# Tuning a minibinder against a Methylobacteriaceae nuclease

The target is a nuclease from Methylobacteriaceae.

Target sequence: MRIGCVLVLTGLTVPSGAGALDAPADVVAFAGAARHHIGERVTLDHCHLVYANEDEITCIGLSPQDADGTVRAAGKLLIRVAAAETRGRTRALAMCAGGGLGEDCEVSVSGEVFDASRSFGLGEAQLMGLREATICWPD

Starting binder, the first reference: QNAKYFKFDYDKDFEKYSKYMTDDDLLLINELLEKGKNVYLNVVYDKKGNVVEAVVIPGKKKQ

The predicted pose of the binder on its target:
């Protein structure tokens, strides 16, 4: 259970009931639909930060394969961290830049969906991402 | 170590790693190379040491 990203206030706790119905709950479920949500701010769970540089972070989703227990990548989004989130950017660069599937780099990310494709000279919707993003790190 | 990051060199790397790429990433490589952009791979492994994916990381600079 991720506690570091959510503050539960005693006496004012409101269950987050069907929030997943309004937006996908994790990167696996969302990445294929991201092009239909441009301009929307979303929060995605189970974002595995597998690469980072000064401009952006690469996030993948993982889907378990029950037949033999093999984990497969199942979605990719670029993460452009908000300018004010310098600590999150610095941490991603220090810990996740040459990254693998370490638990320290499995995060939740909030951000505005955008099409990053033009930054790379690509056609529309070939590389989707979140901008003005904040990262909620595990404890 | 669950990953290996390097610049993609088609002649050296395609045969070895293309089987670990998604169809979307295979198309992305083709588009990036056609535009003269650098391509990088981050090869991601599971806990057992099996390749999960060769993740394509686009470069913004021309080769």
């Amino acid at each position: 259970m991720r506690i570091g990203c959510v503050l539960v206030l005693t006496g004012l706790t409101v269950p987050s009931g069907a929030g997943a119905l309004d937006a996908p709950a994790d990167v696996v479920a969302f990445a294929g639909a991201a092009r239909h949500h441009i301009g929307e701010r979303v929060t995605l769970d189970h974002c595995h930060l597998v690469y980072a540089n000064e401009d952006e972070i690469t996030c993948i989703g993982l889907s378990p394969q029950d037949a033999d227990g093999t984990v497969r990548a199942a979605g990719k989004l670029l993460i452009r961290v908000a300018a004010a989130e310098t600590r999150g950017r610095t941490r991603a660069l220090a810990m996740c830049a040459g990254g693998g599937l370490g638990e320290d780099c499995e995060v939740s990310v909030s951000g505005e969906v955008f099409d990053a494709s033009r930054s790379f000279g690509l056609g529309e919707a070939q590389l989707m991402g979140l901008r003005e993003a904040t990262i909620c790190w595990p404890d | 170590q669950n990953a290996k990051y390097f610049k993609f060199d088609y002649d050296k790397d395609f045969e070895k790693y293309s089987k670990y790429m998604t169809d979307d990433d295979l198309l992305l490589i083709n588009e990036l190379l056609e535009k003269g952009k650098n391509v990088y791979l981050n090869v991601v492994y599971d806990k057992k040491g099996n390749v999960v994916e060769a993740v394509v990381i686009p470069g913004k600079k021309k080769q």

All structures and binding effects here are a computer model's predictions, not measurements.

## 1. L32W+K37W+V56W

Three binder residues become tryptophan: L32 rests against target L122, K37 grazes target F120, and V56 hydrogen-bonds through its backbone to target K76. The predicted effect is strongly negative. No reliable binding pose emerges, perhaps because of the added bulk, though no single swap can be blamed.

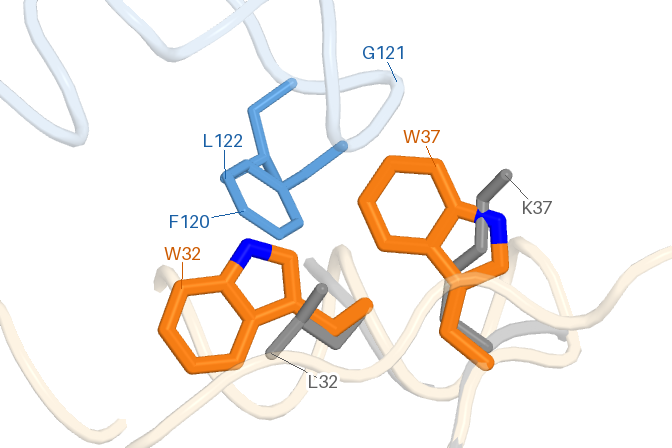
L32W and K37W overlaid on the reference pose near target F120, G121 and L122, with old side chains gray, new ones orange and target residues blue. In every panel, a dashed line is a polar contact in that particular model; the text goes by what most predictions agree on, which may be fewer bonds.

## 2. L32W+Y45S+V52D

Binder L32 contacts target L122, Y45 skims target L101, and V52 nestles against target V71, R72 and L101. Swapping all three has a large negative predicted effect. The binder's placement becomes uncertain, and either crowding or lost nonpolar contact could be responsible.

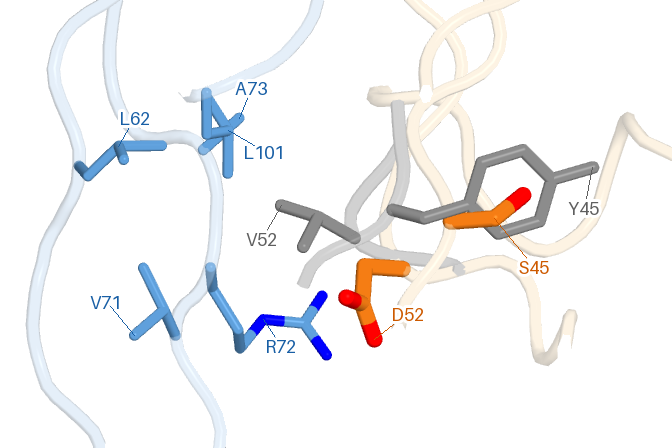
V52D and Y45S overlaid on the reference pose near target V71, R72 and L101.

## 3. L32F

This mutant changes only L32, which meets target L122 from the binder's second helix. The predicted effect is negative, with no dependable pose. Phenylalanine is also hydrophobic, so the trouble probably lies in size or shape.

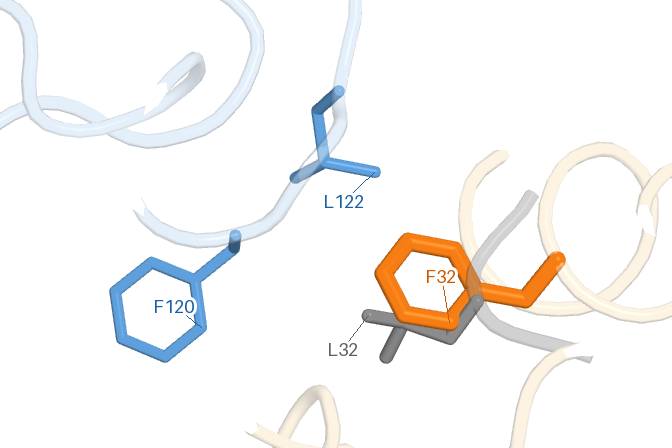
L32F beside target F120 and L122.

## 4. P58W

Tryptophan replaces P58, which sits on the binder's third strand against target F120 and L127. The prediction is sharply negative. The model cannot place this mutant convincingly, possibly because a double ring overfills a space suited to compact proline.

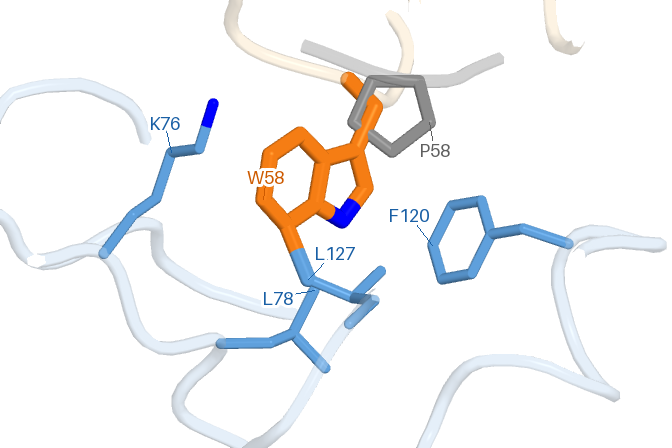
P58W among target K76, L78, F120 and L127.

## 5. L32Y

Binder L32, the neighbor of target L122, now becomes tyrosine. A strongly negative predicted effect follows, without a trustworthy pose. Together with L32F, this suggests that aromatic rings fit poorly here, and burying a hydroxyl may add to the cost.

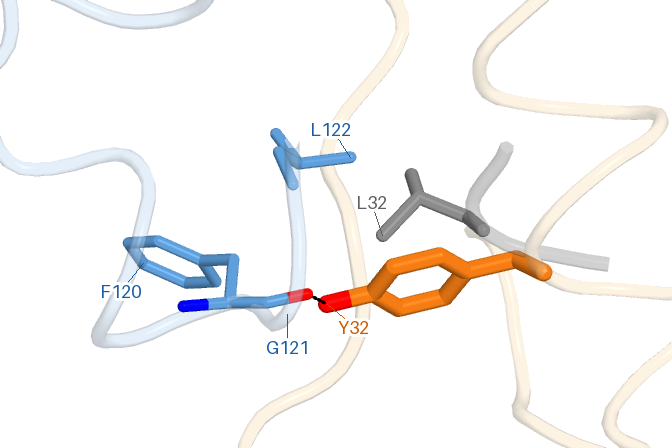
L32Y beside target F120, G121 and L122.

## 6. K37Y

K37, on the binder's second strand, only brushes target F120. With tyrosine in its place, the predicted effect is strongly positive, and this mutant becomes the reference.

Y37 lies against target F120 and hydrogen-bonds to the backbone of target S119, so both ring and hydroxyl probably help. The binder also shifts: its Q1 reaches target V71, while its hydrogen bonds to target V50 and Y51 disappear.

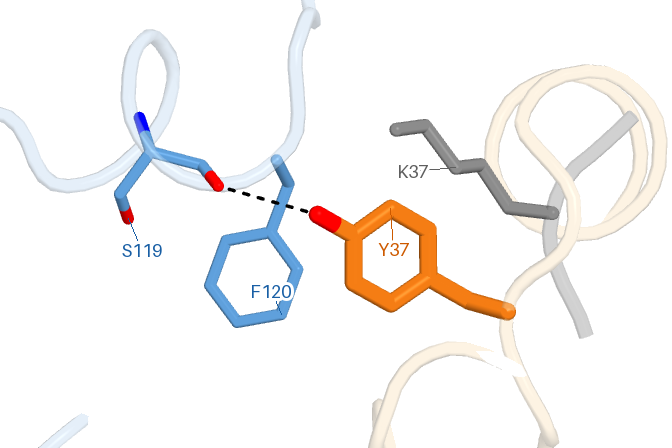
K37Y with target S119 and F120.

## 7. K60E

Binder K60 touches target N53 and forms a salt bridge with target E54. Reversing its charge is about neutral in the prediction, so the reference stays. E60 hydrogen-bonds to target Y51, which may offset the lost bridge.

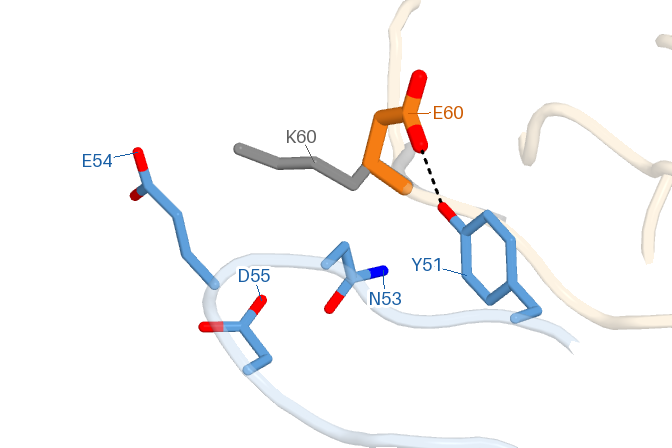
K60E near target Y51, N53, E54 and D55.

## 8. E53V

Valine replaces binder E53, a third-strand residue that touches target A73 and hydrogen-bonds to its backbone. Here the predicted effect is negative. V53 still touches that alanine, but the bond is gone and the pose moves, suggesting that a polar side chain matters here.

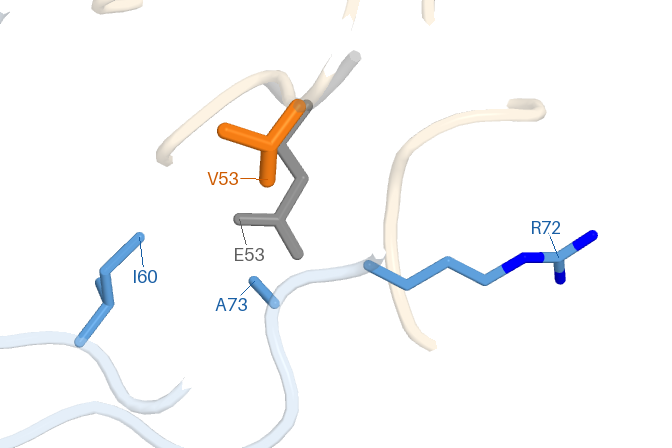
E53V near target I60, R72 and A73, with the old binder overlaid on the new pose.

## 9. V56W

Binder V56, whose backbone bonds to target K76, becomes tryptophan on its own. The predicted effect is large and negative. W56 keeps the bond and leans on target K76 and L127, but binder D25 loses its salt bridge to that lysine. The ring may disrupt more than it contributes.

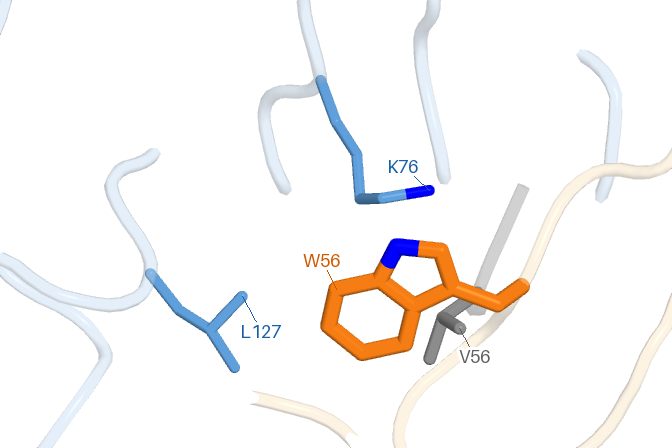
V56W beside target K76 and L127.

## 10. D25E

This swap lengthens D25, the acid on the binder's second helix that pairs with target K76. Predicted binding is essentially unchanged, and the reference keeps D25. Glutamate makes the same salt bridge, so charge seems more important than exact reach.

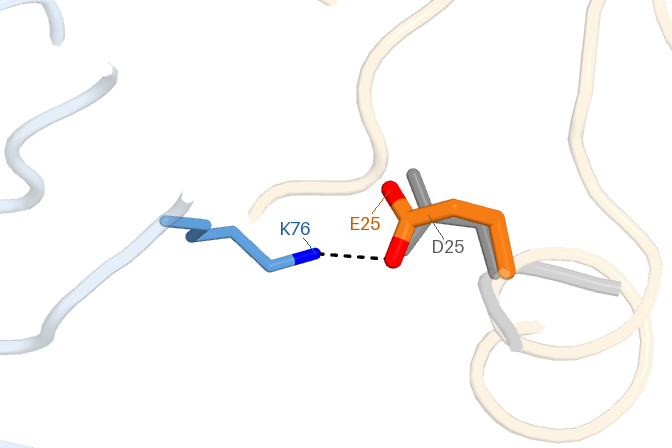
D25E with target K76.

## 11. Y5W+E31Q+Y37S

Binder Y5 contacts target Y51, G98 and G99; E31 touches target L122 and bonds to Q126; Y37 engages target S119 and F120. Together, the swaps have a strongly negative predicted effect.

W5 keeps its neighbors, Q31 drops the hydrogen bond, and S37 makes no lasting contact. Losing Y37 is a plausible cause, but this mutant does not isolate it.

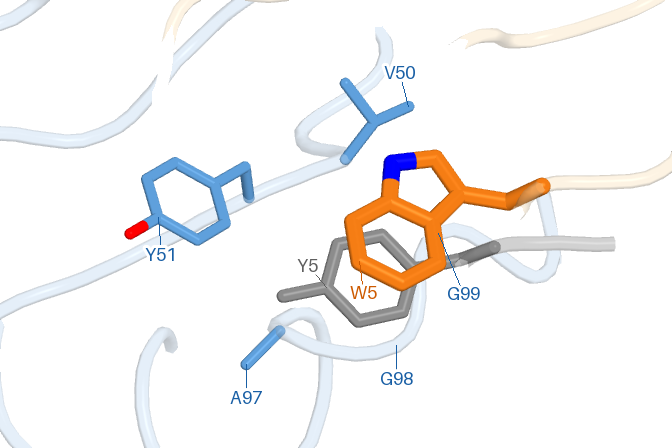
Y5W near target Y51, G98 and G99.

## 12. D25Y

Tyrosine takes the place of binder D25, the salt-bridge partner of target K76. The prediction turns heavily negative, leaving no credible pose. Since glutamate is tolerated, lost charge is a likely reason, though ring bulk could contribute.

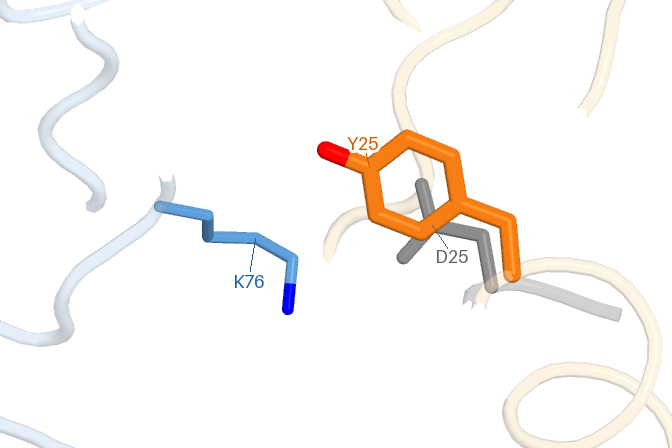
D25Y with target K76.

## 13. L27N+L32M+P58D

Binder L27 skims target Q126, L32 contacts target F120 and L122, and P58 meets target F120 and L127. The combined predicted effect is strongly negative.

N27 has no stable partner, while M32 retains leucine's. In a shifted pose, D58 hydrogen-bonds to target Y51 and N53. Leaving proline's hydrophobic patch may be costly, but the swaps cannot be separated.

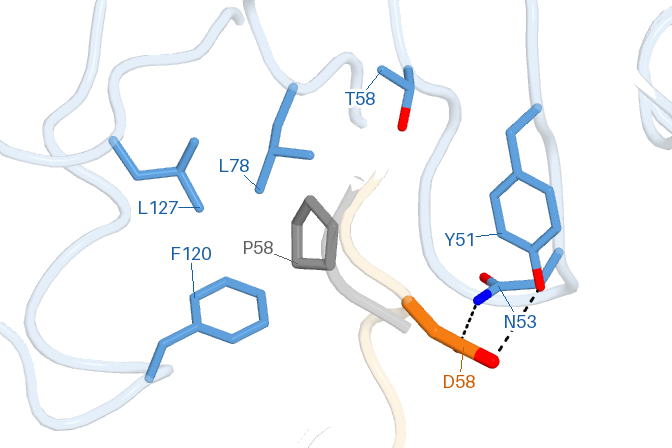
P58D among target Y51, N53, F120 and L127.

## 14. V44I+E53Q+K60R

Binder V44 grazes target V71, E53 bonds to the backbone of target A73, and K60 pairs with target E54. The predicted effect is positive, and all three swaps enter the reference.

I44 lightly touches target L62, V71, A73 and L101, Q53 preserves the backbone bond, and R60 bridges to both target E54 and D55. Keeping existing interactions while extending their reach may explain the gain, which belongs to the group.

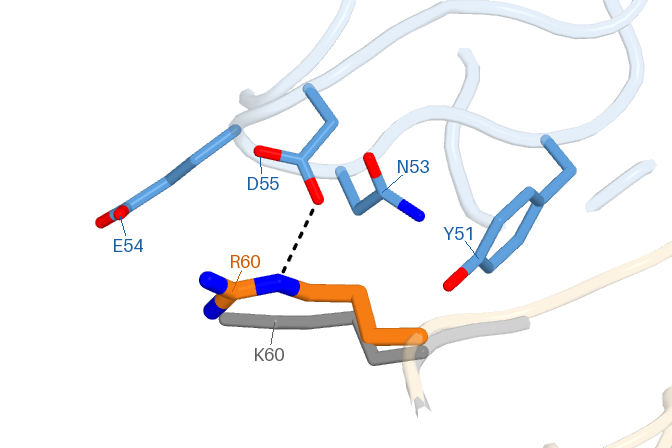
K60R near target N53, E54 and D55.

## 15. Y37L

Leucine replaces binder Y37, which rests on target F120 and bonds to target S119. This brings a large negative predicted effect. L37 loses the bond and hardly reaches the target's ring, and the binder shifts. Hydrophobicity alone appears insufficient here.

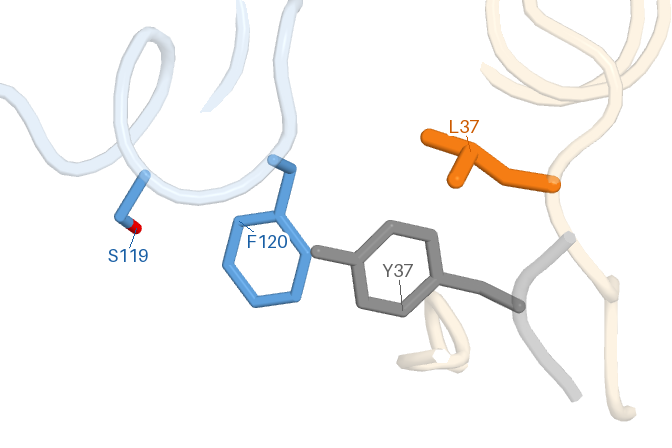
Y37L with target S119 and F120.

## 16. Q1Y

The binder's terminal Q1, lying against target V71, becomes tyrosine. The predicted effect is neutral, and the swap is not kept. Y1 adds contacts with target L62 and L101, but binder N42 loses its bond to the backbone of target G99, perhaps cancelling any benefit.

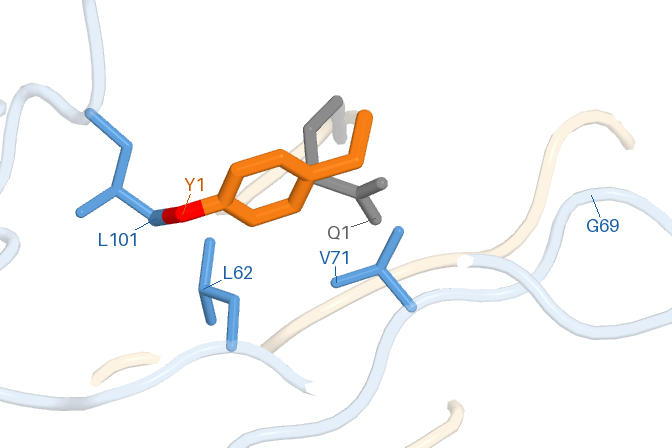
Q1Y near target L62, V71 and L101.

## 17. K47H

K47, in a binder loop, makes glancing contact with target D68 and G69. Histidine leaves the prediction about the same, so the reference stands. H47 merely brushes target G69, suggesting that this position contributes little.

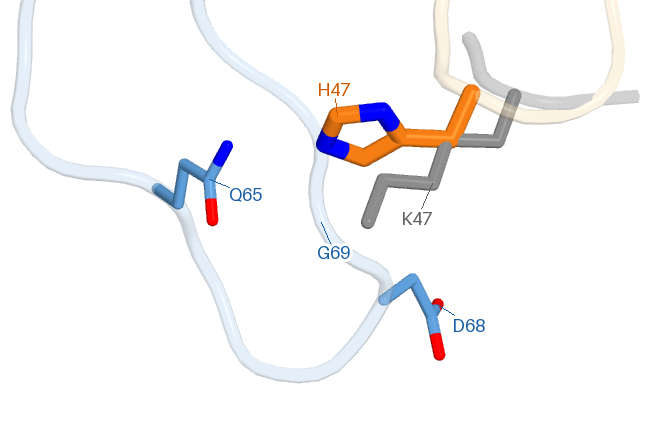
K47H near target Q65, D68 and G69.

## 18. L27D+V52E+G59M

Binder V52 sits against target T70 and R72, while L27 grazes target Q126 and G59 skims target Y51, N53 and F120. For this trio, the predicted effect is strongly negative.

D27 holds no steady contact, E52 only brushes target V71, and M59 settles against target Y51. Losing valine's snug fit may hurt, though the other swaps could too.

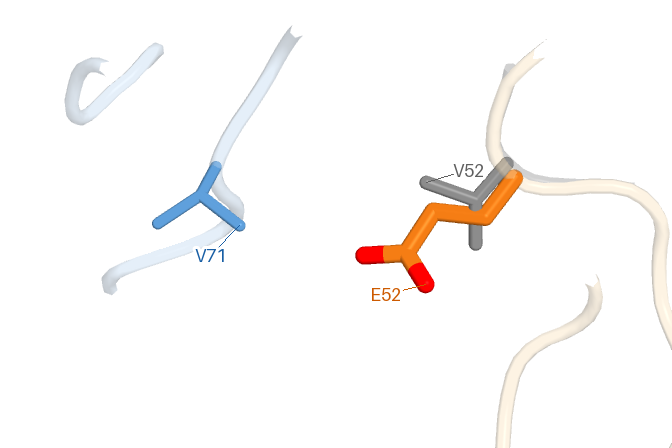
V52E near target V71, with the old binder overlaid on the new pose.

## 19. Y5L

Y5, on the binder's first strand, contacts target Y51, G98 and G99. Swapping in leucine has a positive predicted effect, making this the reference.

L5 keeps those neighbors and adds a backbone-to-backbone hydrogen bond with target G98, while binder P58 gains contact with target L78. The smaller side chain may let the main chains approach more closely.

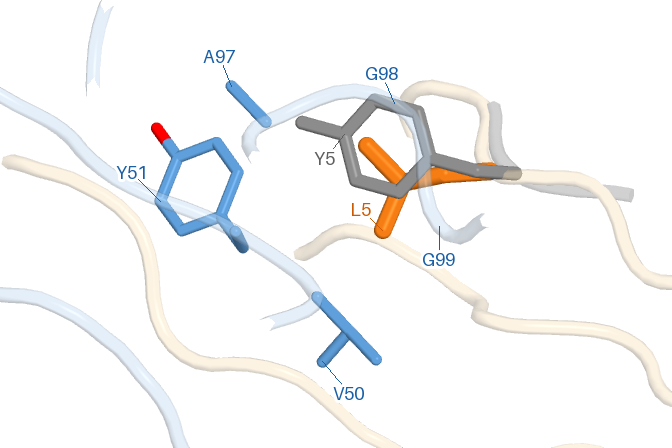
Y5L near target Y51, G98 and G99.

## What this target wants from a binder

The best design overall carries Y5L+K37Y+V44I+E53Q+K60R. Its interface is confidently modelled, and its predicted binding is far better than the starting binder's.

Final sequence: QNAKLFKFDYDKDFEKYSKYMTDDDLLLINELLEKGYNVYLNVIYDKKGNVVQAVVIPGRKKQ

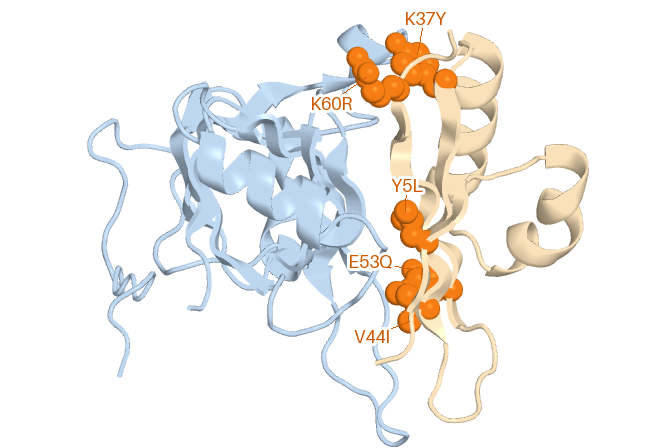
The final complex, with the target pale blue, the binder pale orange and side chains that differ from the start as orange spheres.

The predictions favor a close fit around target F120, L122 and L127. On the binder, that means tyrosine at 37, whose ring packs while its hydroxyl can reach the target backbone, supported by leucine at 32 and compact proline at 58. Near target G98, binder position 5 prefers leucine to tyrosine.

Among polar contacts, they favor an acid at binder position 25 for target K76 and a hydrogen-bonding side chain at 53 for the backbone of target A73. Binder I44, Q53 and R60 are favored as a set, although positive charge at 60 does not appear essential.

The predictions argue against aromatic rings at binder positions 25 and 32, tryptophan at 56 or 58, valine at 53, and giving up Y37. Acids at 52 or 58 also look risky, though they appear only alongside other swaps. Extra contact alone is a poor guide, since a larger side chain can touch more of the target while displacing a useful interaction elsewhere.